Mutating a minibinder against a DUF2442 protein

The target was a DUF2442 domain-containing protein from Acidimicrobiales.

Target sequence: MDASRPPQAVEVQARQPFKLWIRFDDGVSGIVDLAEWSTRGVFTAWSDVSFFRTAHVRPYGAIAWGQDDALELDPTSMYMDLTGKSFEDLHPKPWPDLVS

Starting minibinder sequence: SIFTGRQYVPVASKGKDLLIVEVSLEGKTLTIRIGDDVFEFSVKDEEKFLEIVKEIAKKYDLDPDELRKRALSVIPRLVYAHKLSQ

Structure prediction before any mutation:
Amino acid sequence: MDASRPPQAVEVQARQPFKLWIRFDDGVSGIVDLAEWSTRGVFTAWSDVSFFRTAHVRPYGAIAWGQDDALELDPTSMYMDLTGKSFEDLHPKPWPDLVS
Amino acid sequence: SIFTGRQYVPVASKGKDLLIVEVSLEGKTLTIRIGDDVFEFSVKDEEKFLEIVKEIAKKYDLDPDELRKRALSVIPRLVYAHKLSQ
């Protein structure tokens, strides 16, 4: 993985209830459970099964829902959970290099 | 699909309610939104980011280390996507 490049989701499949199967471009894959978030704020949209089923990957490796990408979620924390890696493992460079 | 320049970040309050923080990048300016509060700062200004995190954590009764980690986790993608859109 490019040291400055965040984890890139390349495939996602909605699984009931409130689960995603995700594959990343380095071959890491797994199931994450989003149920804890499903009752709060913008994530309450996931209660509509048809909407949750629209889960898809954006060109920048994030996960989005809806035809207009109304809801988007960064899979970095999911990648860290699946691999046991920390944010510092993924992005070892200091803040100025991270954002340049 | 068009990248909108924002990411939603769920954080848990000490009362265990989940709050939503929105982090966005336009040009060189990061914006953090929570509730009615808006904080704008230069994407290069880590010190200001840390000050904002402390202020938000105090006001919204959040763990400042957890807030810092979760808000930071989306910044590489905001920057990466911004570069690709140019």

Every structure and binding outcome here came from prediction, not from measurement.

The first design carried S1Y and Y80D, and the predicted effect on binding was unfavorable. Tyr80, on the binder's second helix, had hydrogen-bonded to the target's Arg5 and rested against Arg5, Pro6, Gln8 and Tyr60. The short, charged aspartate only grazed Pro6. At the binder's tip, residue 1 traded a hydrogen bond to target Asp69 for contact with Pro59. Losing the ring at position 80 was the likelier cost, though the mutations were not separated. The starting sequence stayed as the parent, the best design so far.

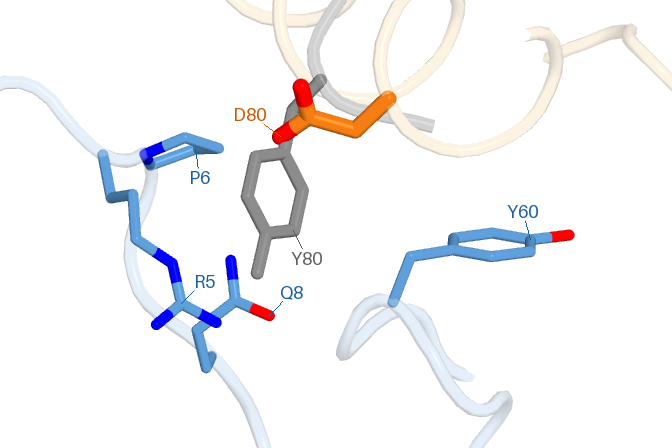
Y80D beside target Arg5, Pro6, Gln8 and Tyr60, with the old side chain gray, the new one orange and target residues blue. Throughout, dashed lines are the polar contacts of just the one model drawn; the text goes by what most predictions agree on, which may be fewer bonds.

What S1Q and Y80P produced was far weaker predicted binding. The binder could not be placed reliably on the target, so there were no new contacts to read. Proline lacks both tyrosine's aromatic ring and the backbone hydrogen a helix needs, so it may have distorted the second helix too.

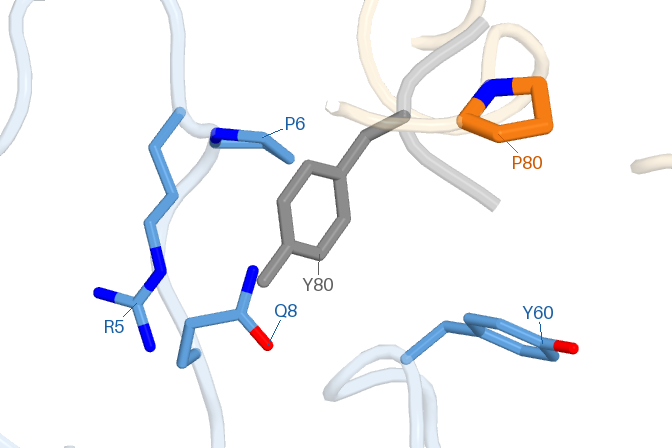
Y80P laid onto the parent's pose, with target Arg5, Pro6, Gln8 and Tyr60.

When I20P and P76I were introduced into the parent, predicted binding improved. On the binder's second strand, residue 20 gave up its contact with target Phe43. On the second helix, Pro76 had touched the target's Phe87, His91 and Leu98, whereas isoleucine met Pro6 and His91. Binder Arg6 also gained hydrogen bonds to the target as Gln7 lost its own. Replacing a mid-helix proline with a larger hydrophobic residue plausibly helped, but neither mutation was tested alone. Both were carried forward.

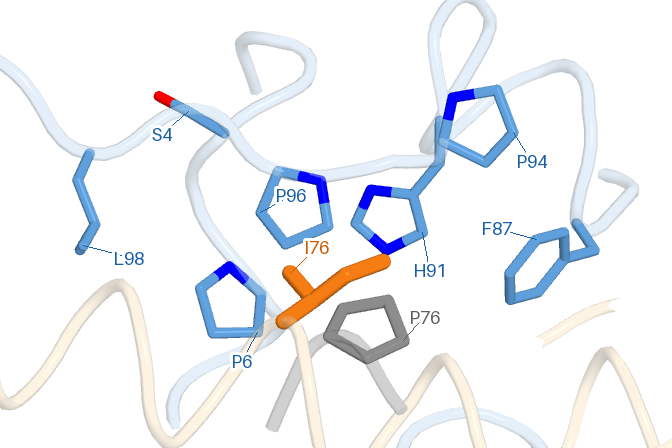
P76I among target residues including Pro6, Phe87, His91 and Leu98.

The sequence containing R6K was predicted to bind about as tightly as its parent. Arg6, on the binder's first strand, had hydrogen-bonded to the backbone of target Asp69 and Ala70 and leaned on Glu72, while lysine only brushed that stretch. Apparently those bonds were worth little, or the retained positive charge was enough. The parent kept arginine.

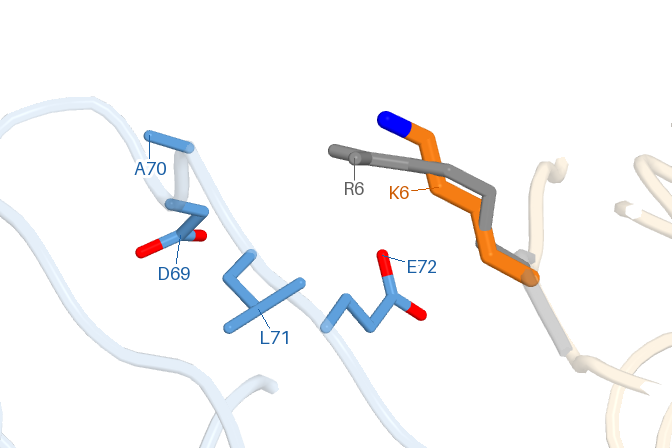
R6K beside target Asp69, Ala70, Leu71 and Glu72.

Swapping in L18V and R77W left a far weaker binder in the prediction. Arg77, on the binder's second helix, had formed a salt bridge with target Asp74 and hydrogen bonds to the backbone of Pro7 and Tyr60. Tryptophan still filled the site and bonded to Tyr60, but lost the Pro7 bond and the charge pairing, which probably mattered more than bulk. On the binder's second strand, the smaller Val18 kept target Trp37 but let go of Arg40 and Phe43.

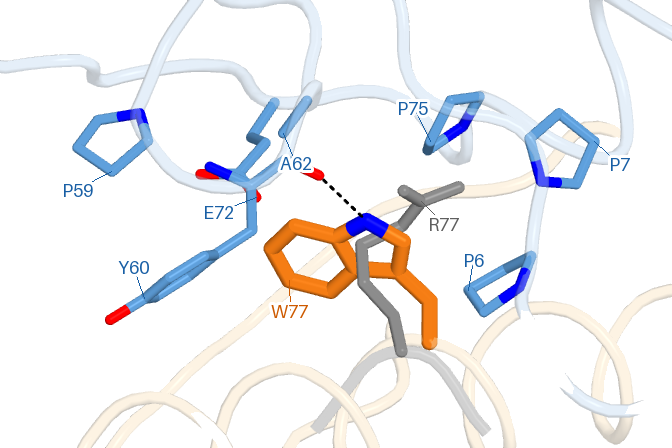
R77W among target residues including Pro6, Pro7, Tyr60 and Pro75.

Within the binder, V79L made little difference to predicted affinity. Val79, on the second helix, had touched target Leu98, and leucine reached Pro96 as well. Either hydrophobic side chain seemed to serve beside this target loop, and the mutation was not kept.

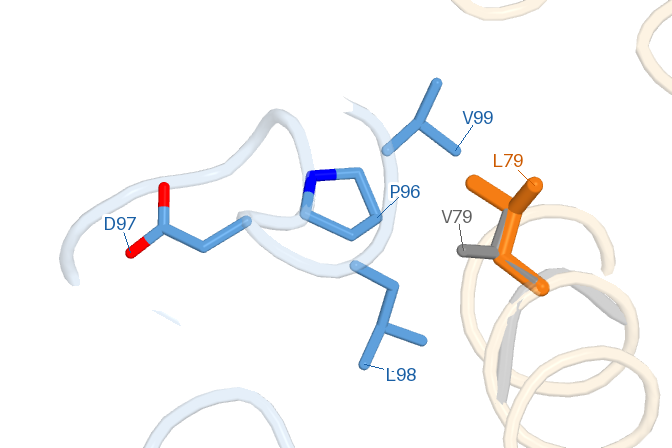
V79L beside target Pro96, Asp97, Leu98 and Val99.

Next came R77S, and its predicted effect was strongly unfavorable. Serine hardly reached the target's Pro6, Asp74 and Pro75, and arginine's salt bridge and backbone hydrogen bonds disappeared. Because this mutation came alone, the loss could be assigned to binder position 77. The site appeared to need a long, positive side chain that could satisfy an acid and backbone carbonyls at once.

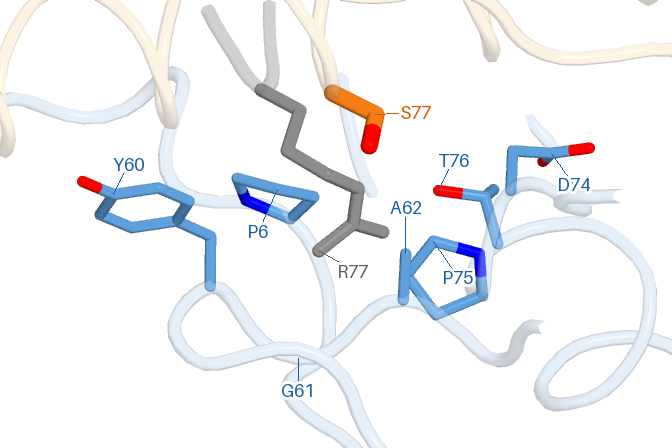
R77S among target residues including Pro6, Tyr60, Asp74 and Pro75.

What I75F and Y80Q produced was much weaker predicted binding. On the binder's second helix, phenylalanine at 75 kept isoleucine's contact with target Trp95 and added Pro96. Glutamine at 80 lost the hydrogen bond to target Arg5 and only skimmed Arg5, Pro6 and Gln8. A flexible amide was probably a poor substitute for tyrosine's flat face, although the bulkier phenylalanine could have contributed.

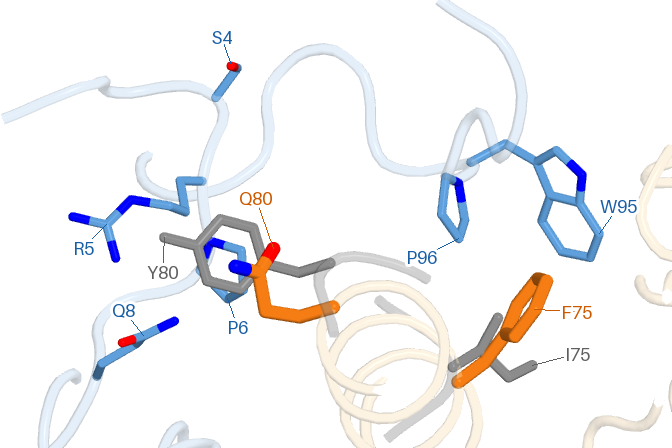
Y80Q and I75F with target residues including Arg5, Pro6, Trp95 and Pro96.

When P10W was introduced, predicted binding was essentially unchanged. In the parent, Pro10 on the binder's first strand lay against target Arg40, whereas tryptophan met Trp37, Phe43 and Leu73. That hydrophobic gain may have been offset elsewhere, since binder Leu18 lost target Phe43 and binder Arg6 lost its bond to target Asp69. The parent stayed as it was.

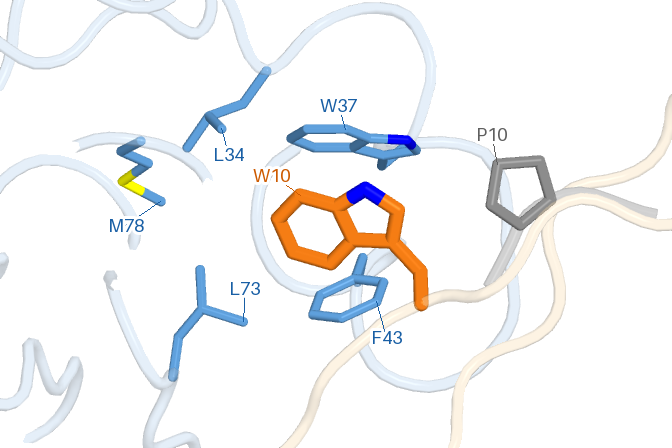
P10W, with the old binder laid onto the new pose, near target residues including Trp37, Phe43 and Leu73.

The sequence containing G5K, P10A and H82Y was predicted to bind more tightly. On the binder's first strand, Gly5 had scarcely met the target, while lysine lay against target Tyr60, despite the like charge of nearby Arg58. Residue 10 moved from target Arg40 to Trp37. On the binder's second helix, Tyr82 reached target Leu98, where histidine had made no lasting contact. Binder Tyr8 also gained a backbone-to-backbone hydrogen bond with target Glu72, suggesting closer pairing of the strands. No single mutation could be credited, and all three entered the new parent.

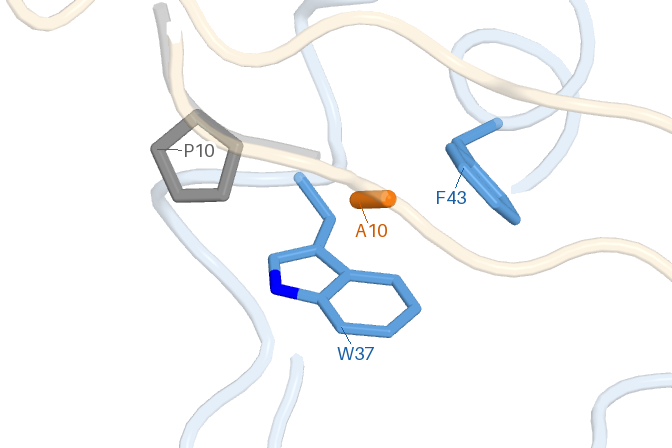
P10A, with the old binder laid onto the new pose, beside target Trp37 and Phe43.

Swapping in R6I, R70V and S73I gave a weaker predicted binder. Residue 6 lost its hydrogen bond to the backbone of target Ala70. On the second helix, residue 70 lost its faint contact with target Trp37 and Ser77, while isoleucine at 73 added target Asp74 and Phe87 to serine's contact with Thr76. Binder Gln7 also lost its bond to target Glu72, and binder Tyr8 left target Val42 and Phe43. A loosened first strand may have outweighed the added packing.

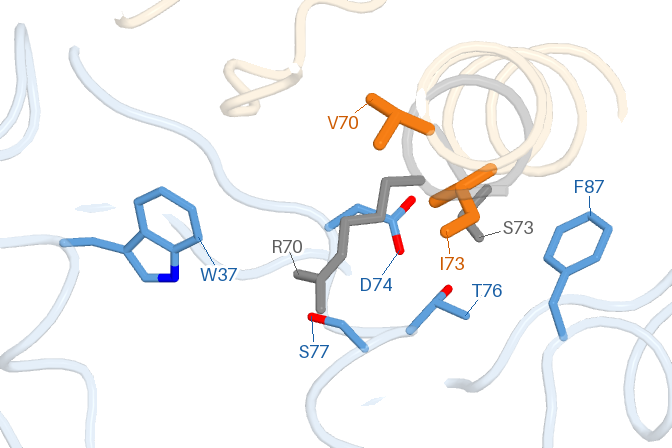
S73I and R70V with target Trp37, Asp74, Thr76, Ser77 and Phe87.

Within the binder's second helix, K69L and L72K together left predicted affinity about the same. Residue 69 lost its salt bridge to target Glu88 but stayed on Phe87. Lysine at 72 lost target Pro94 but kept Phe87 and Trp95, presumably through its hydrocarbon stem. New hydrogen bonds from binder Ser73 to target Asp74 and Thr76 may have compensated. Neither mutation was kept.

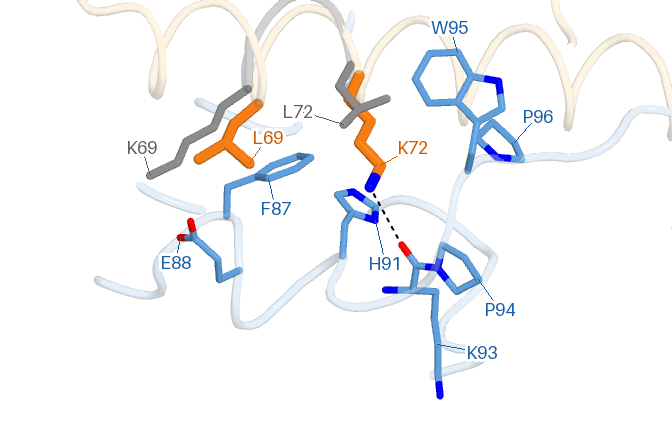
L72K and K69L with target residues including Phe87, Glu88, Pro94 and Trp95.

For K5E with V74H, the predicted effect was unfavorable. Glutamate at 5 removed the like-charge pairing with target Arg58, but it lost Tyr60 and sat at the edge of the acidic Glu72. Histidine at 74, on the second helix, touched target Asp74 as valine had. Binder Arg6 and Gln7 lost their hydrogen bonds to the target, so the new negative charge may have unsettled the first strand, though histidine could not be ruled out.

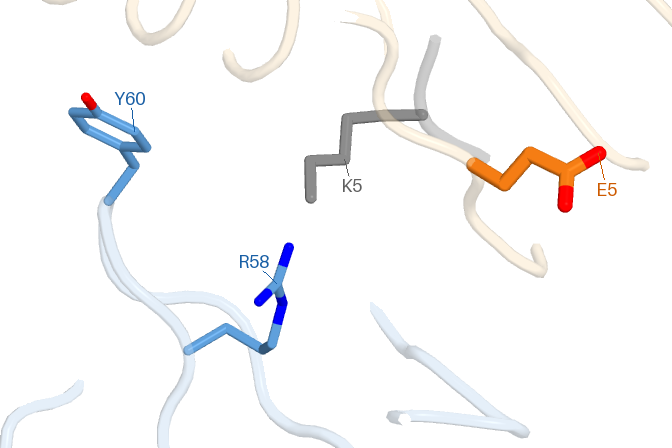
K5E beside target Arg58 and Tyr60.

What K69E and I75P produced was far weaker predicted binding, with no dependable arrangement of the complex. Binder Lys69 had paired with target Glu88, and binder Ile75 had rested on target Trp95 and Pro96. Glutamate could have repelled Glu88, and proline could have kinked the helix, but without new contacts both remained guesses.

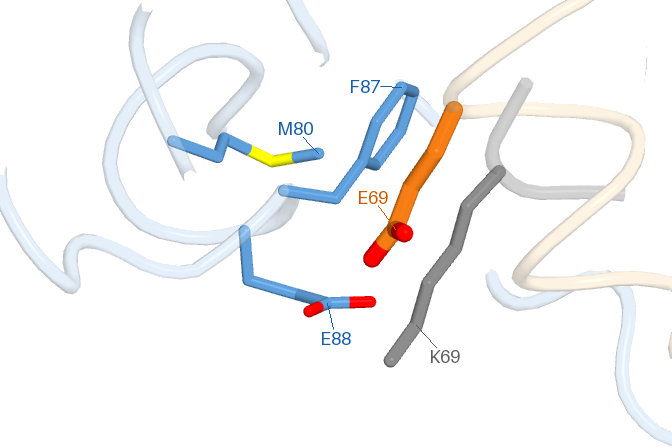
K69E beside target Met80, Phe87 and Glu88.

When L18N was introduced into the parent, predicted binding improved. Leucine, on the binder's second strand, had touched target Glu36 and Trp37, and asparagine kept only Trp37. Farther off, binder Ile76 gained target Phe87, and binder Arg77 lost target Ala62. A polar residue may have suited the charged surroundings of position 18, but the contacts did not really explain the gain. This design became the parent.

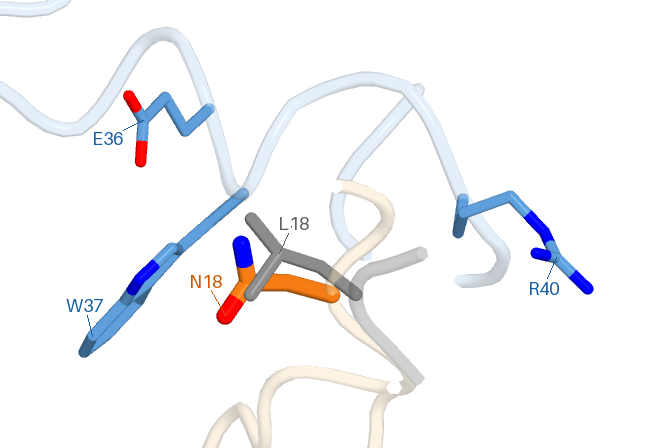
L18N beside target Glu36, Trp37 and Arg40.

The sequence containing I75T and R77Q was predicted to bind much more loosely. Threonine at 75 lost isoleucine's hold on target Trp95 and Pro96. Glutamine at 77 still touched target Pro6 and Pro75 and bonded to the Tyr60 backbone, but gave up the Asp74 salt bridge and the bonds to Pro7, Gly61 and Thr76. This fitted a need for arginine, although the lost hydrophobic contact may have added to the damage.

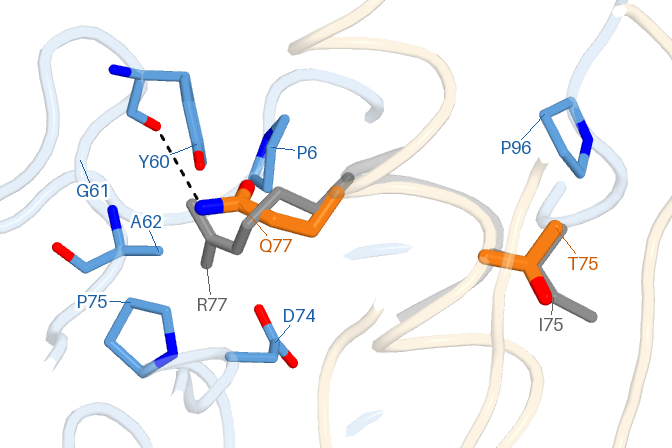
R77Q and I75T with target residues including Pro6, Tyr60, Asp74 and Pro96.

Swapping in R77W, V79M and Y80S left a far weaker predicted binder. Tryptophan at 77 lay among the target's Pro6, Tyr60, Ala62 and Pro75 with none of arginine's polar bonds. Serine at 80 kept target Pro6 but lost Arg5 and Tyr60. Methionine at 79 preserved valine's contacts with target Pro96 and Leu98, so the other two mutations were the likelier causes.

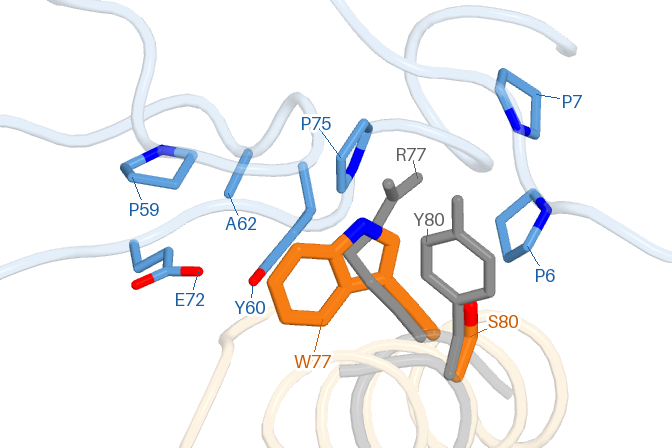
R77W and Y80S with target residues including Pro6, Tyr60, Ala62 and Pro75.

The best design overall was therefore the one that added L18N to I20P, P76I, G5K, P10A and H82Y. It was predicted to bind far better than the start, with a confidently modelled interface.

Final sequence: SIFTKRQYVAVASKGKDNLPVEVSLEGKTLTIRIGDDVFEFSVKDEEKFLEIVKEIAKKYDLDPDELRKRALSVIIRLVYAYKLSQ

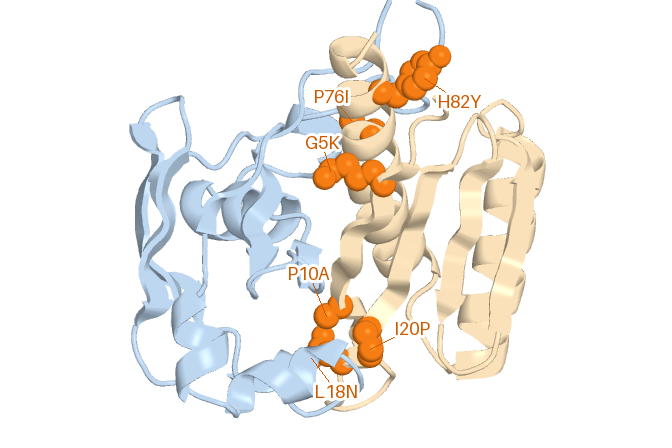
The final complex, with the target pale blue, the binder pale orange and side chains that differ from the start as orange spheres.

So what did this target want? Above all, the predictions favored arginine at binder position 77, pairing with target Asp74 and bonding to Thr76 and the backbone of Pro7, Gly61 and Tyr60. They also favored tyrosine at 80, against the target's Arg5 and Pro6, although its replacements always came with other mutations. Along the same helix, the best design had isoleucines at 75 and 76 facing the target's hydrophobic surface around Phe87, Pro94 and Trp95, and valine at 79 and tyrosine at 82 on target Leu98.

The predictions also favored a first strand held close to target Glu72, with binder Gln7 hydrogen-bonding to it and binder Tyr8 pairing through its backbone while covering target Val42 and Phe43. Asparagine was preferred to leucine at 18, whereas lysine at 5, alanine at 10 and proline at 20 succeeded only in combination. The designs that fared worse replaced Arg77 or Tyr80, put proline into the second helix, or loosened the first strand, and extra hydrophobic contact alone was no assurance of better predicted binding.